Biochemist: One exposed tryptophan stands out on this target, a broad aromatic surface with acidic residues close by. The target is a bacterial DUF2750 domain-containing protein, and the binder is a nanobody. What are we comparing, exactly?

Structural biologist: Each step makes one or two substitutions in the best design so far, which I call the reference. Both the structures and the effects on binding are computed estimates, and no experiment has tested them. Numbering simply counts along each chain.

Biochemist: Here are the two sequences.
Target: MLLDRATCDANHRRFIERVVEKEMVWYLSHPAGVANSVSNDDEETTVLMFWSDRAYATRARSNGFEDYEETSMDLFDFLFRWLPGMSEDGVLAGTNWTGDLIGVECDPFELREEIESEMPVELQQNHKDRYDALNK
Starting nanobody: QVQLVESGGGLVQAGGTLKLSCAASGSIFSINEMAWYRQAPGKQRELVASITRYGRTDYADSVKGRFTISKDNAENTLYLRMNSLKPEDTAVYYCKATGVDRWEVTVYWGQGTQVTVSS

Structure prediction before any mutation:
Amino acid sequence: MLLDRATCDANHRRFIERVVEKEMVWYLSHPAGVANSVSNDDEETTVLMFWSDRAYATRARSNGFEDYEETSMDLFDFLFRWLPGMSEDGVLAGTNWTGDLIGVECDPFELREEIESEMPVELQQNHKDRYDALNK
Amino acid sequence: QVQLVESGGGLVQAGGTLKLSCAASGSIFSINEMAWYRQAPGKQRELVASITRYGRTDYADSVKGRFTISKDNAENTLYLRMNSLKPEDTAVYYCKATGVDRWEVTVYWGQGTQVTVSS
């Protein structure tokens, strides 16, 4: 089944909105690692997949990740610990990909900027306070 | 590495209350999520509740309003307070911790503690 670009863009926008609302990000984990795929544009580039809702991660399990577990992290850890490491390693982020593993591939720094532009001032200050505490 | 040791299981009557504990030790500084899972005989292991480093929680629909996940950062201990227990809550309960270093994930499991709810 082909998934059009408008649907992928809508799933991406929903990811941004909901991770800000919930302050959580979901992924699939296994003792062997994190559920991943390869980029459509470059078969040597790894894409890590993230979901705004636990149920979305559950649907994606059916495509080769049946023994993985739905796992969450704080939005803060995603923005300041995961995305920087992904950028250093040349790894992309897939946001709210379907069960067929189709969706938007994001540059980690661009994704962080997009998420932060949607954050309320109070959440931005909270993240700044956490960041400052870790760096003192 | 991280070691997880569950305790607090036992036999309880339906409608009763039980509090599970999971003591974490070792290299725990990179743990981003802790969770309780359960597995009843003949069933798949299922998520009961999770809590992130900064306290965001998620609950299985079957336990919402009855169970509360919490943690004590000073003692590195995860808790599950279980109220209004039902026979279908009978299972081995497992503590899980997930740590992240950069984008690499490490998963730790405890050995489990039995909870039995009599009708």
The tryptophan is target Trp82, and binder Trp103, Val100 and Val105 in CDR3 all lie against it. I'd begin in CDR1, though, where binder Glu33 touches target Thr71 and Ser72 and hydrogen-bonds to Ser72. What happens to binding of the target when the binder carries Glu33→Ser?

Structural biologist: Binding probably deteriorates, by a large margin, so the reference stays as it is. Ser33 only grazes Thr71 and Ser72, and the hydrogen bonds are gone. Serine is likely too short to replace glutamate here.

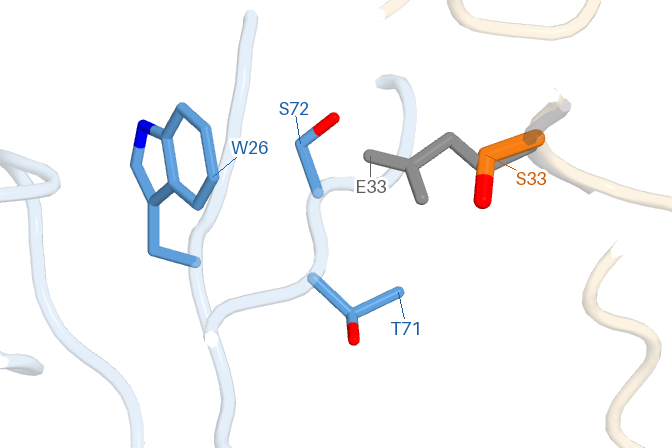
Close-up of binder Glu33→Ser, with the old side chain in gray, the new one in orange and target residues Trp26, Thr71 and Ser72 in blue. Dashes in these pictures mark polar contacts in a single prediction; a bond that most other predictions lack is treated as absent in the text.

Biochemist: Next to it in CDR1 is binder Ile31, which has no steady contact with the target. Describe the change in predicted affinity resulting from Ile31→Leu.

Structural biologist: Predicted affinity rises, and Leu31 joins the reference. Leu31 has no steady target contact either. Elsewhere, binder Arg102 now rests against target Gly85, but the contacts don't really explain the gain.

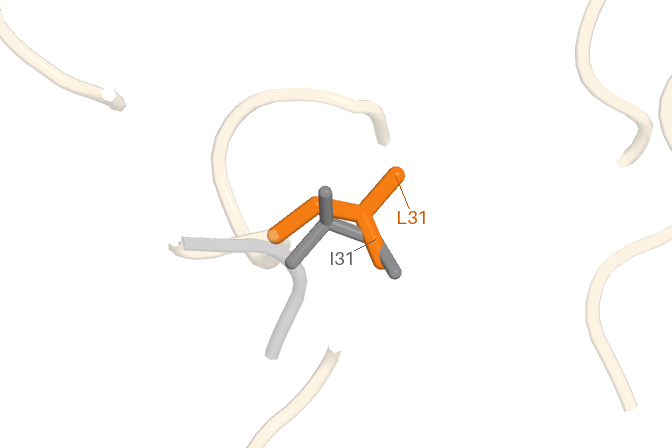
Close-up of binder Ile31→Leu, with no target residue close enough to be drawn.

Biochemist: Now a pair in CDR2. Binder Thr52 touches target Ser72, Met73 and Asp74, with a hydrogen bond to Asp74. Binder Asp58 lies against target Trp26 and pairs its charge with Arg54. Characterise the binding outcome of Thr52→Ser + Asp58→Glu.

Structural biologist: Impaired binding is predicted, and the drop is large; the reference is unchanged. The nanobody settles in a different pose, where Ser52 just brushes target Asp89 and Glu58 has no steady contact. Both original sets of contacts are lost, and the step can't say which substitution matters more.

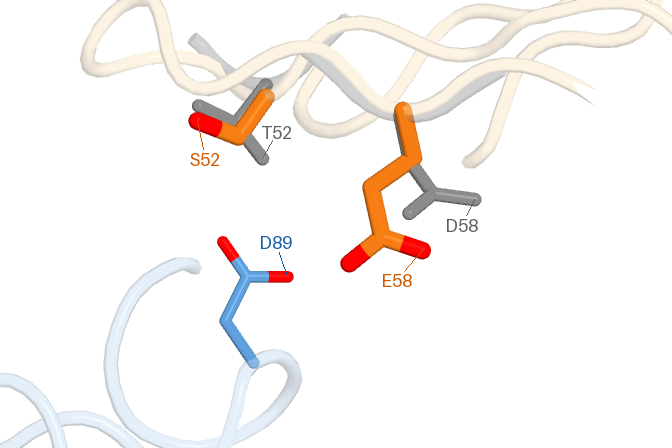
Close-up of binder Thr52→Ser + Asp58→Glu, the old binder laid onto the new pose, with target residue Asp89.

Biochemist: Binder Tyr54, also in CDR2, lies against target Asp74, Phe76 and Arg130, and its backbone hydrogen-bonds to Asp74. What happens to binding when the binder carries Tyr54→Arg?

Structural biologist: Binding probably deteriorates badly, so Tyr54 stays in the reference. Arg54 keeps the backbone hydrogen bond and still meets Asp74 and Arg130, but it loses Phe76. Binder Tyr37 gains a hydrogen bond to the backbone of target Glu70, which evidently doesn't compensate. A likely reason is that a positive charge now sits near Arg130, where an aromatic ring was.

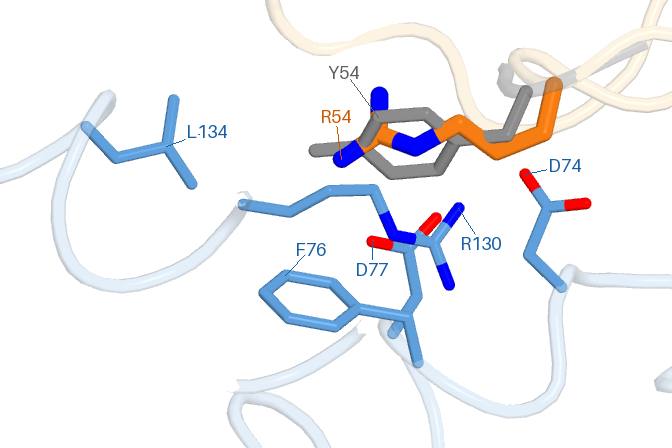
Close-up of binder Tyr54→Arg, with target residues Asp74, Phe76, Asp77, Arg130 and Leu134.

Biochemist: Take the same tyrosine together with binder Thr98 in CDR3, which touches target Thr71. Describe the change in predicted affinity resulting from Tyr54→Ser + Thr98→Trp.

Structural biologist: Predicted affinity falls steeply, and the reference holds. The model can't settle on a placement for this variant, so there are no new contacts to read. Serine lacks the ring that reaches Phe76, and tryptophan is far bulkier than threonine; either could contribute.

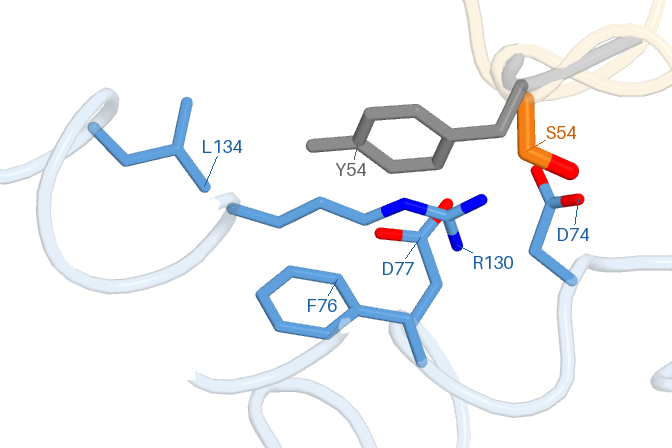
Close-up of binder Tyr54→Ser, the variant laid onto the earlier design's pose, with target residues Asp74, Phe76, Asp77, Arg130 and Leu134.

Biochemist: Back to binder Thr52, with its contacts to Ser72, Met73 and Asp74, now paired with binder Trp103. That tryptophan covers target Leu48, Trp82, Gly85, Met86, Asp89 and Val91, and hydrogen-bonds to Asp89. Characterise the binding outcome of Thr52→Tyr + Trp103→Arg.

Structural biologist: Impaired binding is expected, again by a wide margin, and neither substitution is kept. No reliable placement emerges. Arginine could suit Asp89 by charge, but it gives up the aromatic ring facing a largely nonpolar patch. That is a plausible cause, though the larger residue at 52 may share the blame.

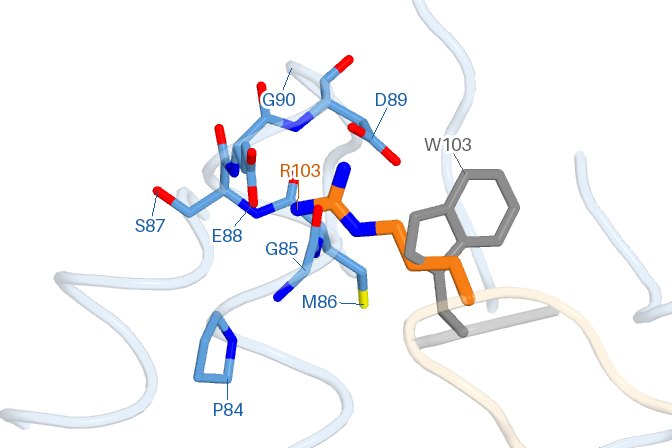
Close-up of binder Trp103→Arg, the variant laid onto the earlier design's pose, with target residues Pro84, Gly85, Met86, Ser87, Glu88, Asp89 and Gly90.

Biochemist: Binder Asp58 comes up alone this time, with its contact to target Trp26 and its salt bridge to Arg54. What happens to binding when the binder carries Asp58→Asn?

Structural biologist: Binding probably stays level, so the reference keeps Asp58. Asn58 still lies against Trp26, but the salt bridge disappears, as does a hydrogen bond from binder Arg102 to the backbone of target Gly85. The salt bridge to Arg54 may therefore add little overall.

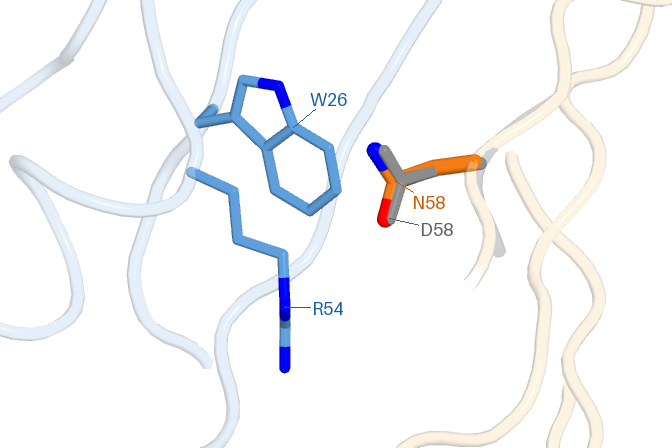
Close-up of binder Asp58→Asn, with target residues Trp26 and Arg54.

Biochemist: Another CDR2 pair: binder Thr52, with the contacts already described, and binder Gly55, which only grazes target Asp74. Describe the change in predicted affinity resulting from Thr52→Arg + Gly55→Arg.

Structural biologist: Predicted affinity falls sharply, and the reference is unchanged. The nanobody adopts a different pose, in which Arg52 forms a salt bridge with target Asp89 and Arg55 hydrogen-bonds to Ser29 and to the backbone of His30. Those new polar contacts apparently don't repay the loss of the original arrangement. The two arginines can't be judged separately.

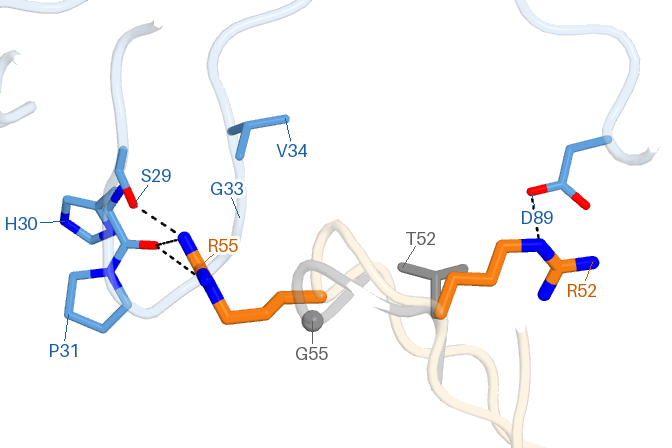
Close-up of binder Thr52→Arg + Gly55→Arg, the old binder laid onto the new pose, with target residues Ser29, His30, Pro31, Gly33, Val34 and Asp89.

Biochemist: Binder Tyr54 has Arg130 as well as Asp74 and Phe76 for neighbours, so consider the opposite charge. Characterise the binding outcome of Tyr54→Asp.

Structural biologist: Impaired binding is predicted, a clear loss, and Tyr54 remains. Asp54 does form a salt bridge with Arg130 and keeps the backbone hydrogen bond to Asp74, while binder Arg56 gains a salt bridge with Asp74. But contact with Phe76 is lost and two negative charges now crowd together at Asp74, which probably outweighs the gains.

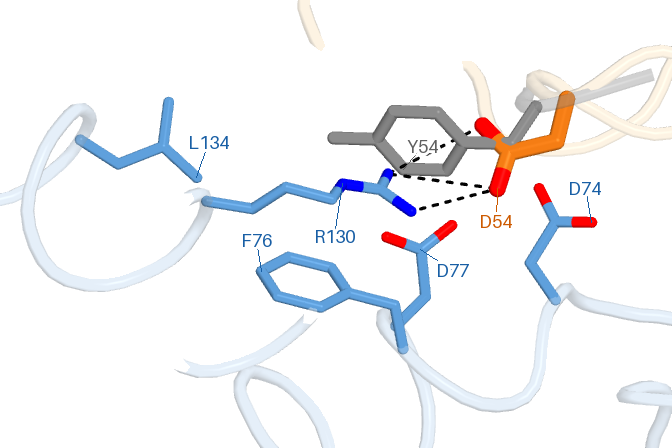
Close-up of binder Tyr54→Asp, with target residues Asp74, Phe76, Asp77, Arg130 and Leu134.

Biochemist: Now binder Trp103 by itself, still spread over Leu48, Trp82, Gly85, Met86, Asp89 and Val91. What happens to binding when the binder carries Trp103→Tyr?

Structural biologist: Binding probably improves, and Tyr103 enters the reference alongside Leu31. Tyr103 keeps every one of those contacts except Val91, including the hydrogen bond to Asp89. Binder Val107 also loses its contact with target Pro31. The list of contacts shrinks, so it doesn't explain the gain; it shows only that a smaller aromatic ring can still cover most of this patch.

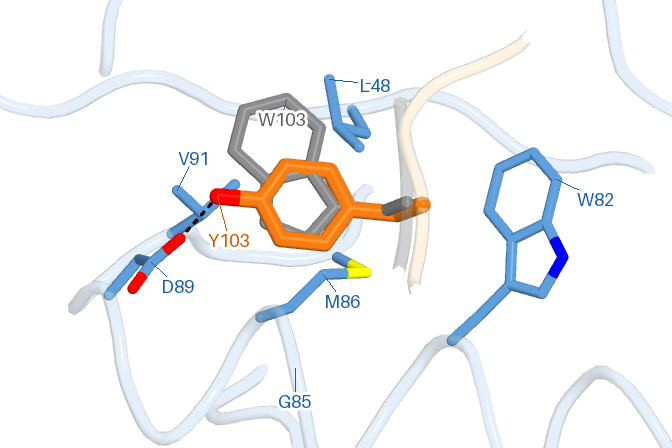
Close-up of binder Trp103→Tyr, with target residues Leu48, Trp82, Gly85, Met86, Asp89 and Val91.

Biochemist: In CDR2, binder Arg56 lies against target Glu23 and Met24 and forms a salt bridge with Glu23. Describe the change in predicted affinity resulting from Arg56→Glu.

Structural biologist: Predicted affinity falls by a large amount, so Arg56 stays. The model finds no dependable placement. Reversing the charge would set glutamate against Glu23, and that repulsion is a likely cause.

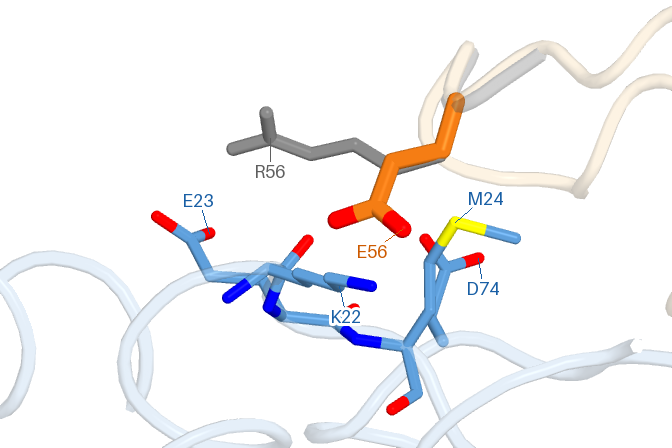
Close-up of binder Arg56→Glu, the variant laid onto the earlier design's pose, with target residues Lys22, Glu23, Met24 and Asp74.

Biochemist: Two more arginines. Binder Arg53 has a salt bridge with target Asp77 and a backbone hydrogen bond to Asp74. Binder Arg102 forms salt bridges with Glu88 and Asp89, and also contacts Gly85 and hydrogen-bonds to its backbone. Characterise the binding outcome of Arg53→Lys + Arg102→Tyr.

Structural biologist: Much impaired binding is predicted, and the reference keeps both arginines. Lys53 retains both of its predecessor's interactions. Tyr102 keeps the Gly85 contacts and hydrogen-bonds to Glu88, but has no charge to pair with Glu88 and Asp89. That makes position 102 the likelier culprit, though the pair isn't separated.

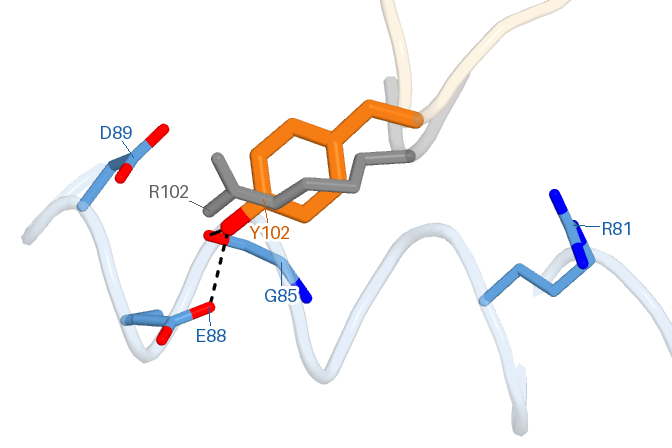
Close-up of binder Arg102→Tyr, with target residues Arg81, Gly85, Glu88 and Asp89.

Biochemist: Back to target Trp82. Binder Val100 touches it, and binder Val105 touches it along with Tyr27 and Val34. What happens to binding when the binder carries Val100→Ala + Val105→Ile?

Structural biologist: Binding probably improves, and both substitutions join the reference. Ala100 still meets Trp82, while Ile105 keeps its predecessor's contacts and adds Ser29 and Gly33. The backbone of binder Arg102 also gains a hydrogen bond to Trp82. The larger isoleucine may fill this nonpolar area better, but the gain belongs to the pair.

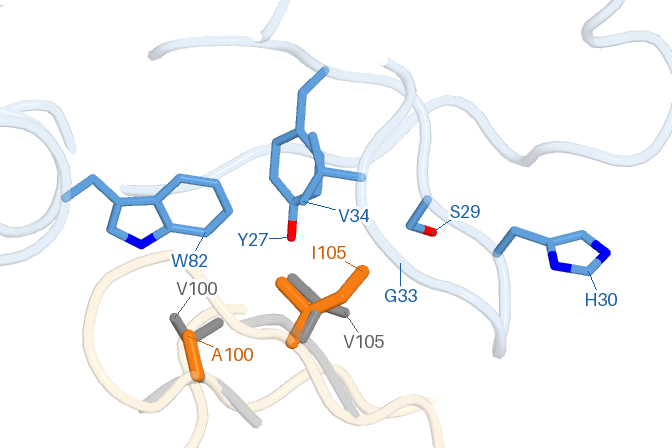
Close-up of binder Val100→Ala + Val105→Ile, with target residues Tyr27, Ser29, His30, Gly33, Val34 and Trp82.

Biochemist: Binder Asn32 in CDR1 makes only glancing contact with target Ser72, Met73, Asp74, Asp77 and Trp82. Describe the change in predicted affinity resulting from Asn32→Ser.

Structural biologist: Predicted affinity falls heavily, and Asn32 is kept. Ser32 has no steady target contact, and the whole pose shifts. Binder Tyr37 loses its hydrogen bond to the backbone of Glu70, and binder Arg45 its salt bridge with Glu69. Serine is smaller, but such light contacts alone don't account for so large a drop.

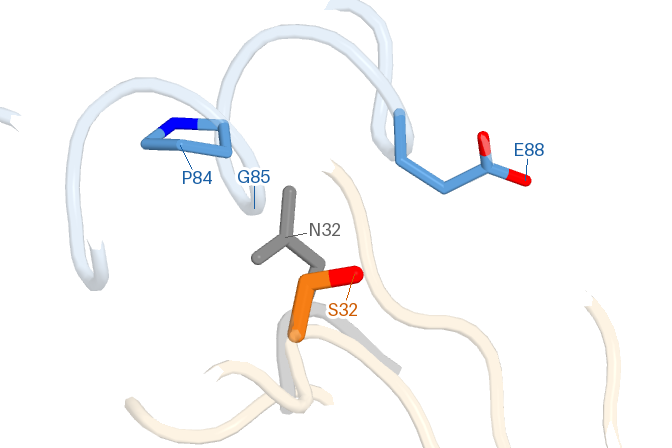
Close-up of binder Asn32→Ser, the old binder laid onto the new pose, with target residues Pro84, Gly85 and Glu88.

Biochemist: The same asparagine, then, together with binder Tyr103, which covers Leu48, Trp82, Gly85, Met86 and Asp89 and hydrogen-bonds to Asp89. Characterise the binding outcome of Asn32→Glu + Tyr103→Val.

Structural biologist: Severely impaired binding is expected, and the reference stands. No trustworthy placement comes out. Glutamate would bring negative charge near Asp74 and Asp77, and valine has neither the ring nor the hydroxyl of tyrosine. Either change could be responsible.

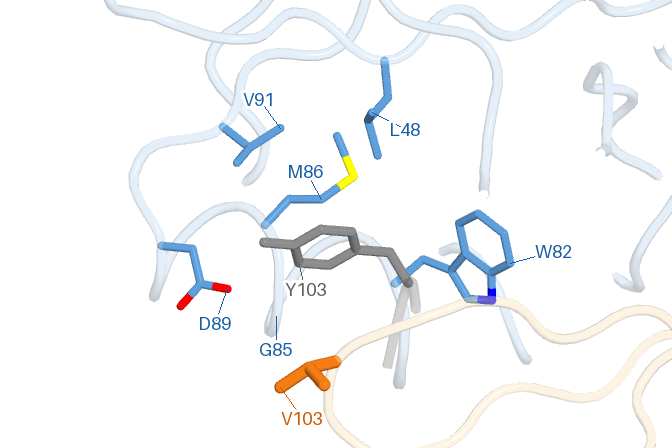
Close-up of binder Tyr103→Val, the variant laid onto the earlier design's pose, with target residues Leu48, Trp82, Gly85, Met86, Asp89 and Val91.

Biochemist: Which design stands at the end?

Structural biologist: The one carrying Ile31→Leu, Trp103→Tyr, Val100→Ala and Val105→Ile, with predicted binding far better than the start.
Final nanobody: QVQLVESGGGLVQAGGTLKLSCAASGSIFSLNEMAWYRQAPGKQRELVASITRYGRTDYADSVKGRFTISKDNAENTLYLRMNSLKPEDTAVYYCKATGADRYEITVYWGQGTQVTVSS

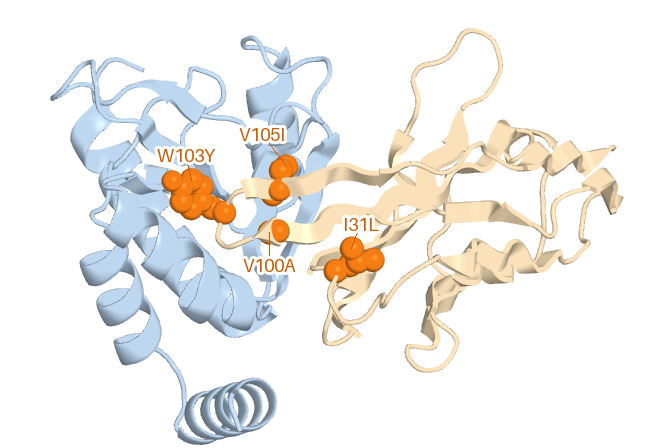
The whole final complex, with the target in pale blue, the binder in pale orange and the side chains that differ from the start as orange spheres.

Biochemist: So what does this target want from a binder?

Structural biologist: Around target Trp82, the predictions favor a nonpolar CDR3 surface: isoleucine at 105 with alanine at 100, tested only as a pair. At 103 they favor an aromatic residue, tyrosine over tryptophan; arginine and valine fail there, but each alongside a second substitution.

Biochemist: And the charged residues?

Structural biologist: They favor matching the target's acidic spots with positive charge: Arg56 at Glu23, and probably Arg102 at Glu88 and Asp89. Arg53 pairs with Asp77, and lysine keeps that contact, but its own effect is unknown. Glu33 is worth keeping for its hydrogen bonds to Ser72. Asp58 is more tolerant, since asparagine does about as well.

Biochemist: What should a designer avoid?

Structural biologist: Replacing Tyr54 with a charged residue: either sign loses Phe76 and scores worse in prediction. Trimming Asn32 to serine also looks costly, despite its light contacts. Thr52 is best left alone for now, since serine, tyrosine and arginine all accompany large predicted losses, though never as single changes. And Leu31 is a reminder that a residue without steady target contact can still shift the prediction, for reasons the contacts don't show.